# Residue replacements in a minibinder for dynein light chain

The starting design is a 63-residue minibinder modelled against a dynein light chain from rosid plants.

Target sequence: MEELRAETGGREEKRKSTTLEKHNDGAMVQYFQPPPPRPPRLLAVPAVVRRAAANHEVKLAAIAVDFNVRLRSADMPGTMQERAFRSTRAFLDACPDKRPNPTRLAMCLKKEFDGAYGPAWHCIAGKSFGSFVTHANGGFVYFSVDNLCFLLFKTEVRPVVKPKPPRLLKLTIKD

Starting design: GPILYATPWAYEYDANDPDVELPEAKEKSRRALAAYLASQGLEPDPDAPHRQTQVYHKEDDDQ

The predicted pose of the binder on its target:
């Protein structure tokens, strides 16, 4: 598994994150978040909450194993991470056996996240890459599926509104 | 060097060495993002809270 260009980023490849590869046993254990259960007073008890949280993390880890996902890093809610994993698995499975098209996969995942969570999401997919990322809080996940790595992150955006445009024109363009 | 993929709508990556600080690559990526967002009537919100992280992946950096 020697990247033909390993020496190109040879010093960067020393940035291995031992936490990501050696300690993946607990770091990515986040359950799929089911709807909150109705609360008997049991949920008000901290021990019950701790048990539910632990089970939630086990379910997320099981989902990641089922989808052949390796989580590298995340600043993202667990339900959002699960959507990323599930959607990527589905897009890959829809590829009919051949080499997946990383550019198309990245576009599909970005479009799904724009639709589900609003703009502006960005996605990079490849077998090896390096990048800098400026991302919104809670809008970052970096993971692999089937030896293909994905970086999915959000930029906070605002509408471009010029103070001088004629307001009459904006009122008439509605619809 | 490593192969970089980005969507043509949201972000283009410089295929040079992304593990090294390359000001032109960073500025090109920022311009591409701004152009894409402008086509949607949007701009980056510079006042929004954000984080900056550098990521790097080789298929096997422990072998």
């Amino acid at each position: 598994m020697e990247e033909l260009r390993a020496e190109t980023g040879g010093r960067e490849e020393k940035r291995k994150s031992t936490t990501l590869e050696k300690h993946n046993d607990g770091a990515m254990v986040q359950y799929f978040q089911p709807p909150p259960p109705r609360p008997p007073r049991l949920l008000a008890v901290p021990a019950v909450v701790r048990r539910a949280a632990a089970n939630h993390e086990v379910k997320l880890a099981a989902i990641a194993v089922d989808f052949n996902v390796r989580l590298r890093s995340a600043d993202m809610p667990g339900t959002m991470q699960e959507r990323a994993f599930r959607s990527t698995r589905a897009f890959l499975d829809a590829c009919p056996d051949k080499r997946p098209n990383p550019t198309r996969l990245a576009m599909c995942l970005k479009k799904e996240f724009d639709g589900a969570y609003g703009p502006a999401w960005h996605c990079i997919a490849g077998k090896s890459f390096g990048s800098f990322v400026t991302h919104a809080n809670g809008g970052f996940v970096y993971f692999s599926v089937d030896n293909l790595c994905f970086l999915l992150f959000k930029t906070e955006v605002r509408p471009v509104v010029k103070p001088k445009p004629p307001r009459l024109l904006k009122l008439t363009i509605k619809d | 060097g490593p192969i970089l993929y980005a969507t043509p709508w949201a972000y283009e990556y410089d295929a040079n060495d992304p593990d090294v600080e390359l000001p032109e690559a960073k500025e090109k990526s920022r311009r591409a993002l701004a152009a894409y967002l402008a086509s949607q009537g949007l701009e980056p919100d510079p006042d929004a809270p954000h984080r900056q992280t550098q990521v790097y992946h080789k298929e096997d950096d422990d072998q």

The binder's third strand, including R51, T53, V55 and H57, pairs through backbone hydrogen bonds with target residues F129 to H135. The stretch from G41 to D45 runs along target E156 to V160, while Y36 and L37 in the helix and Y5 in the first strand add side-chain contacts. Throughout, residues not marked as the target's belong to the binder.

All structures and outcomes here come from a structure prediction model, and real binding may differ. Each design is compared with its parent, the best design up to that point.

## Design 1: L4V

L4, in the first strand, only grazes target F129 and G130. With valine there, the design ranks about the same, and the parent stays. V4 has no steady contact, although the pose shifts and H50 gains contacts with target H135 and E156. Leucine's extra carbon seems to contribute little.

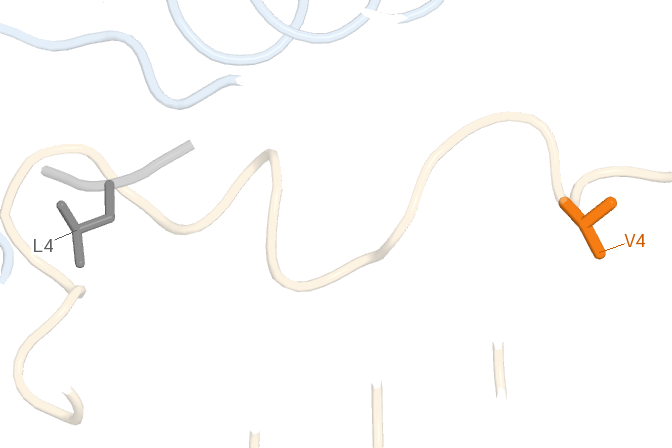
L4V, with the old binder laid onto the new pose and no target residue near enough to draw; close-ups show old side chains in gray, new ones in orange and target residues in blue. These views use one predicted model apiece and draw its polar contacts as dashes; the text counts only contacts that most of the models share.

## Design 2: P2M/E43I

The loop residue P2 rests on target S128 and F129. E43, in the second strand, lies against target R158 and V160 and forms a salt bridge with that arginine. The pair of replacements is predicted to bind worse and is dropped. In a shifted pose, M2 finds no lasting partner, while I43 keeps its backbone hydrogen bond but loses the salt bridge and target V160. Either replacement could be responsible.

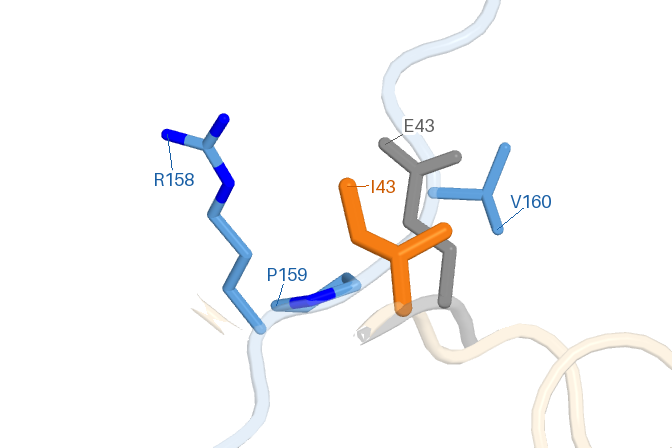
E43I beside target R158, P159 and V160.

## Design 3: E59I

E59, in the loop after the third strand, leans on target K127. Isoleucine leaves predicted binding essentially unchanged and is not kept. The pose shifts, I59 only brushes target S128, and D45 stops packing against target R158. The negative charge at position 59 appears dispensable.

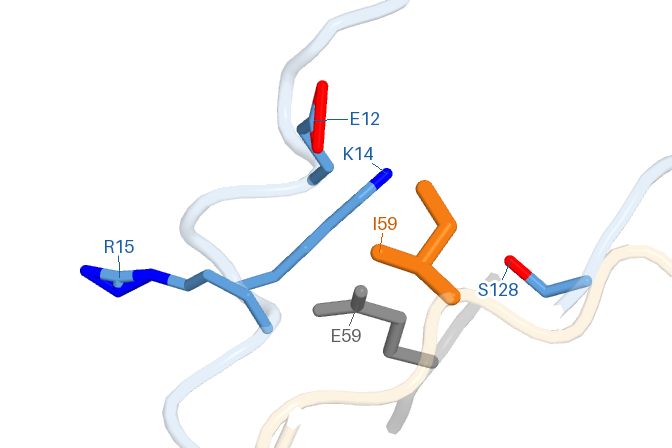
E59I with target S128, E12, K14 and R15, the old binder laid onto the new pose.

## Design 4: D19E

D19 sits in a loop without steady target contact. The calculation is indifferent to glutamate here, so the parent stands. E19 also stays out of the interface, though Q52 now meets target T134. A neutral result is plausible when the charge is preserved and neither side chain engages the target.

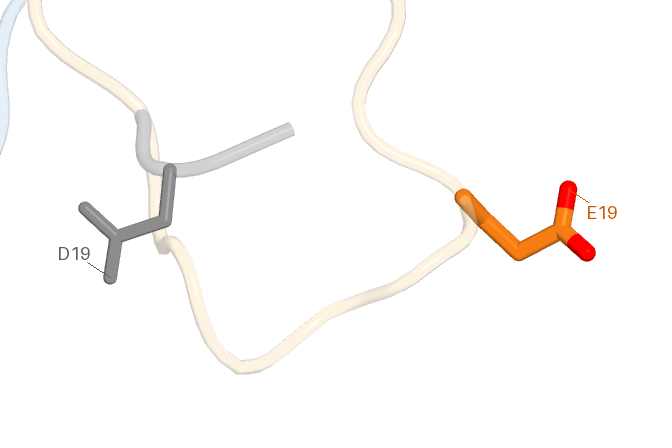
D19E, with the old binder laid onto the new pose and no target residue close enough to show.

## Design 5: W9G

W9, in the loop after the first strand, makes no consistent contact with the target. Replacing it with glycine brings a large predicted gain, and this design becomes the parent.

G9 itself only skims target H122, but the pose shifts. Y5 gains a backbone hydrogen bond with target A125, A6 meets target I124, and T7 meets target K110, while D45 and H57 give up some contact. Removing the bulky ring, or adding glycine's backbone freedom, probably lets the neighboring segment settle onto the target.

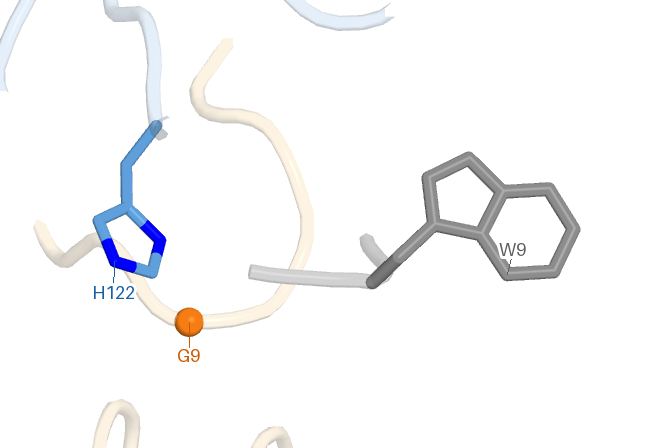
W9G near target H122, the old binder laid onto the new pose.

## Design 6: L37N

L37, in the helix, presses against target V157. The asparagine design is far less likely to bind, by the model, and is discarded. It cannot be placed on the target with confidence, so its contacts are unknown. A likely cause is that a polar amide substitutes poorly for leucine against a hydrophobic valine.

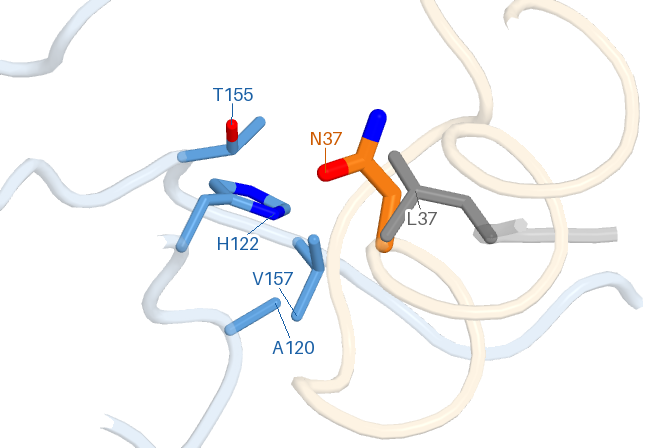
L37N laid onto the parent's pose, with target A120, H122, T155 and V157.

## Design 7: V55Q

V55, in the third strand, pairs its backbone with target S131 and nestles among target F140, Y142 and L151. Glutamine ranks far worse, so valine stays. Q55 keeps those contacts, but Y5, A6 and Y13 lose packing elsewhere. Burying an amide among largely nonpolar side chains is probably costly even when it touches the same neighbors.

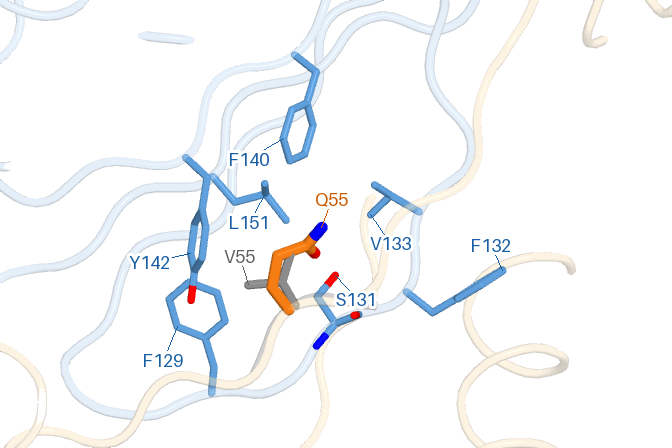
V55Q among target S131, F140, Y142 and L151.

## Design 8: Y11R/Y56F

The backbone of loop residue Y11 hydrogen-bonds to target S131, while Y56, in the third strand, lightly touches target F129, G130 and Y142. Together the replacements give a large predicted loss, and neither is kept. F56 sits much as tyrosine did, but R11 has no steady contact, the pose shifts, and Y5 loses its backbone bond with target A125. This points toward position 11, although neither replacement is tested alone.

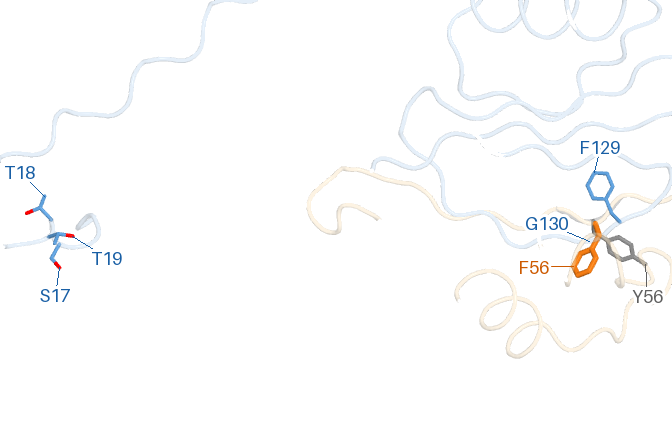
Y56F with target F129, G130 and S17 to T19.

## Design 9: S29E

S29, in the helix, lies against target F132 and hydrogen-bonds to its backbone. Glutamate is strongly disfavored by the calculation and is set aside. E29 retains both interactions, yet Y13 and A25 lose contact with target F132. The longer, charged side chain may disturb the cluster around this aromatic ring.

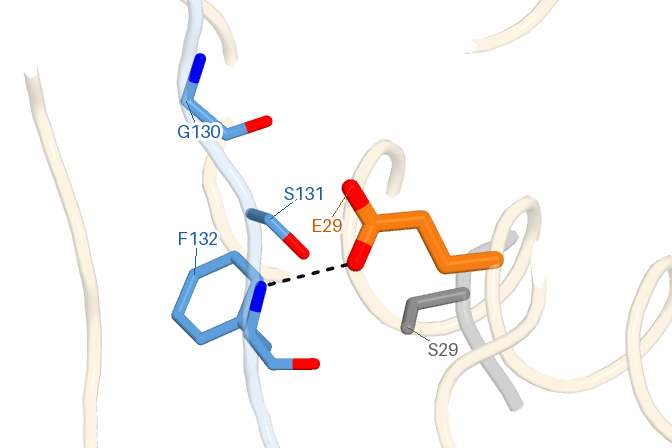
S29E beside target G130, S131 and F132.

## Design 10: A25T

A25, one helical turn from S29, also touches target F132. The threonine design is predicted to bind far worse, leaving the parent in place. T25 has no stable contact, and in the shifted pose L22 and S29 lose interactions with target F132. Threonine branches close to the backbone, so it may both crowd this spot and suit the helix less well than alanine.

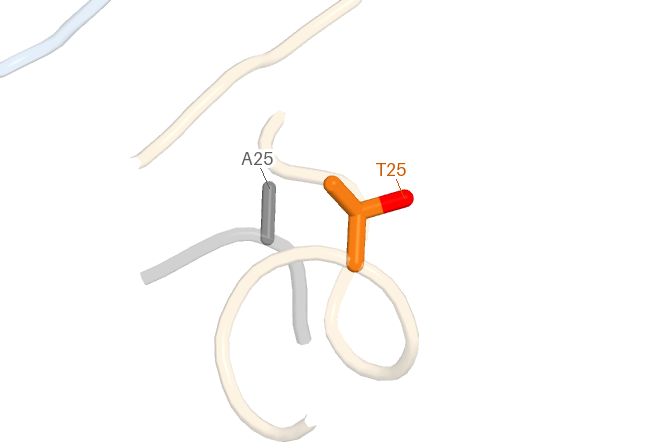
A25T, with the old binder laid onto the new pose and no target residue within drawing range.

## Design 11: G9T

G9, in the parent's loop, makes only glancing contact with target H122. Threonine produces a large predicted loss, and glycine is retained. T9 packs against that histidine, but Y5 loses target T103 and A106 and its backbone bond with target A125. Since tryptophan and threonine both trail glycine, the loop probably needs room or flexibility more than a contact of its own here.

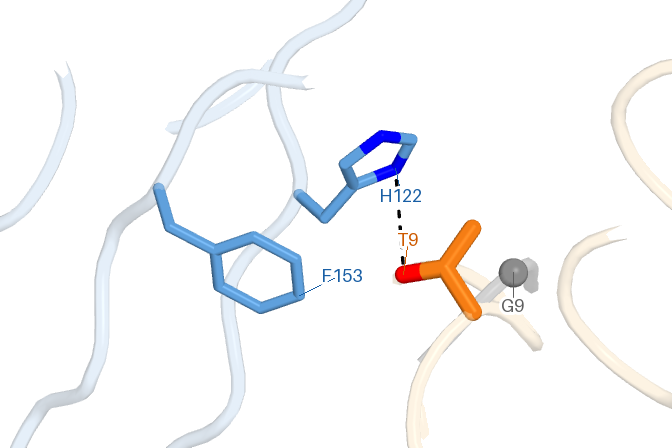
G9T with target H122 and F153.

## Design 12: P44L

P44, in the second strand, sits loosely beside target T155 to R158. Leucine ranks better and joins W9G in the parent. L44 packs against target T155, and L33 in the helix gains contact with target H122. The longer hydrophobic side chain likely fills space that proline leaves open, and it may also fit strand geometry more easily.

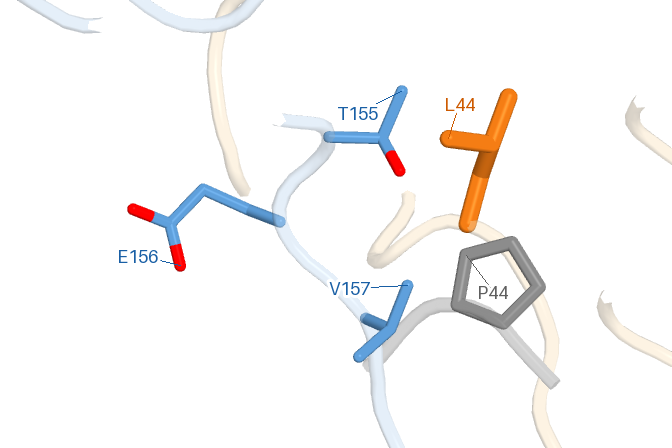
P44L alongside target T155, E156 and V157.

## Design 13: S29L/H50N

In this parent, S29 hydrogen-bonds to the backbone of target F132. The loop residue H50 touches target T134 to A136, T155 and E156, and bonds to the backbone of the last. The design ranks far worse and is not carried forward. L29 touches target F132 without the hydrogen bond, and N50 keeps only target T134. Crowding at position 29 would fit the S29E result, but losing histidine's reach across two target segments could matter as much.

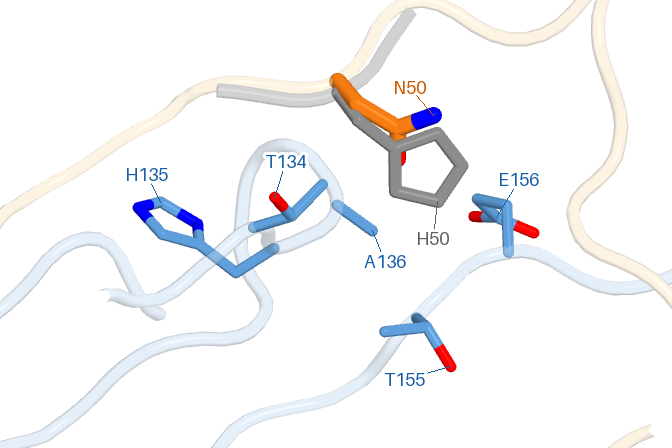
H50N with target T134, H135, A136, T155 and E156.

## Design 14: Q54F

Q54, in the third strand, pairs its backbone with target Q30 and rests on target F132. Phenylalanine is about as likely to bind, by the model, so the parent is unchanged. F54 keeps the packing but not the backbone bond. R51, Q52 and D62 gain contacts while Y13, L22 and A25 lose target F132, and these changes may roughly cancel.

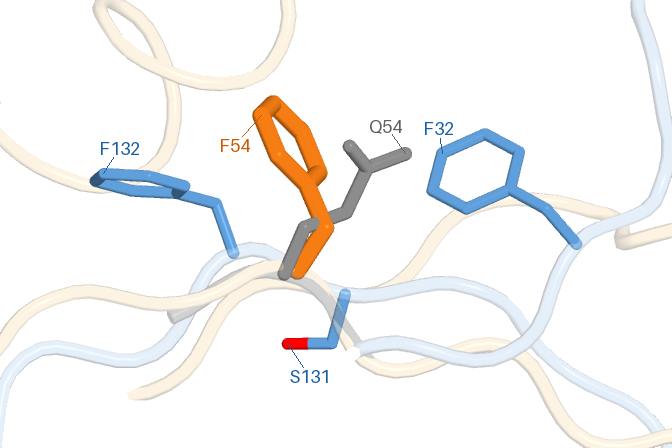
Q54F with target F32, S131 and F132, the old binder laid onto the new pose.

## Design 15: A10L/R51M

The loop residue A10 contacts target I124 and F153. R51, in the third strand, lies against target Y31 and H135 and forms a salt bridge with target D75. The calculation disfavors the pair, which is dropped. L10 adds target H122 and C123, but E12 and L33 lose packing. M51 holds target H135 while giving up the salt bridge and target Y31. The lost charge pair, crowding by leucine, or both could explain the result.

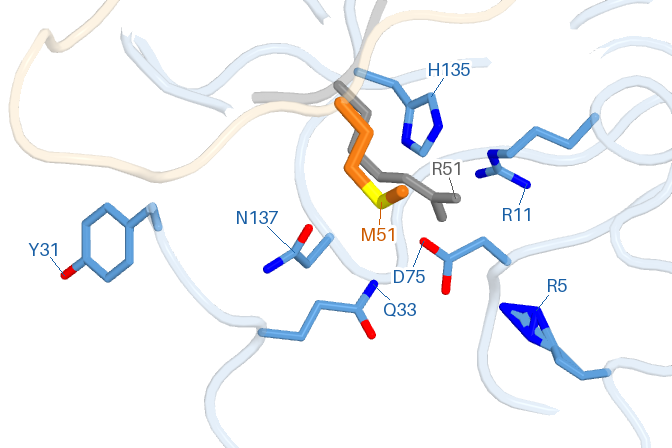
R51M with target Y31, D75, H135 and N137.

## Design 16: I3D/E12A

I3, just before the first strand, lightly touches target P102 and A125 to K127, and the loop residue E12 lies on target I124 and F129. This design is predicted to bind better, and both replacements are kept. D3 forms a backbone hydrogen bond with target K127 and A12 preserves the packing, although A10 and Y13 lose some. Aspartate may suit the nearby lysine, and alanine may spare a hydrophobic patch an unwelcome charge, but their contributions cannot be separated.

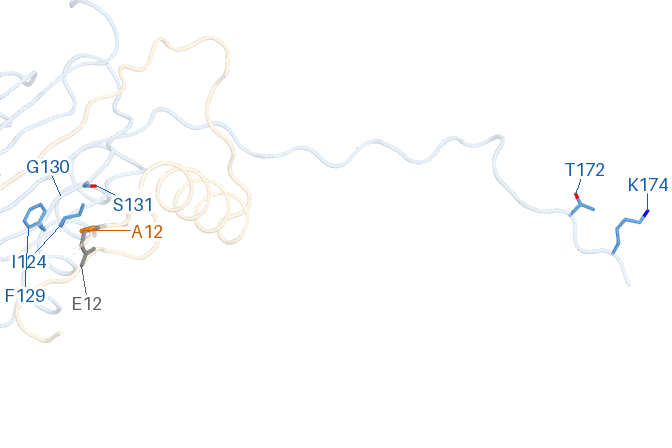
E12A with target I124, F129, G130 and S131.

## The final design: I3D/W9G/E12A/P44L

Design 16 is the best overall. It ranks far better than the start, and its interface is predicted with confidence.

Final sequence: GPDLYATPGAYAYDANDPDVELPEAKEKSRRALAAYLASQGLELDPDAPHRQTQVYHKEDDDQ

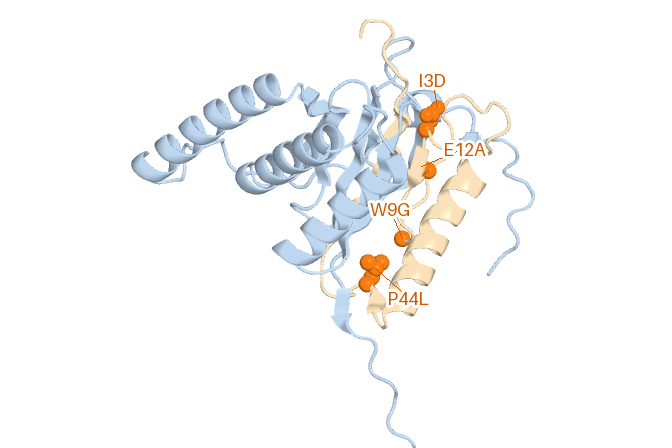
The final complex, with the target in pale blue, the binder in pale orange and side chains that differ from the start as orange spheres.

## What this target wants from a binder

The predictions favor extensive backbone pairing. Binder residues 51 to 59 run between target K127 to H135 and target G26 to F32. Residues 41 to 45 follow target E156 to V160, and D3, Y5 and T7 pair with target K127, A125 and C123.

On this framework, the model prefers hydrophobic side chains at position 55 among target F140, Y142 and L151, at 37 against target V157, and at 44 against target T155. It favors small residues where space appears tight: glycine at 9, and alanine at 25 and serine at 29 beside target F132. Aspartate at 3 and alanine at 12 are favored as a pair. The salt bridges from E43 to target R158 and from R51 to target D75 look worth keeping, as do Y11 and H50, though that evidence comes only from paired replacements.

Positions 4, 19, 54 and 59 tolerate the replacements tried. The predictions argue against polar amides at the hydrophobic contacts, larger residues at 25 and 29, and side chains at position 9 that may keep the first strand from pairing with the target.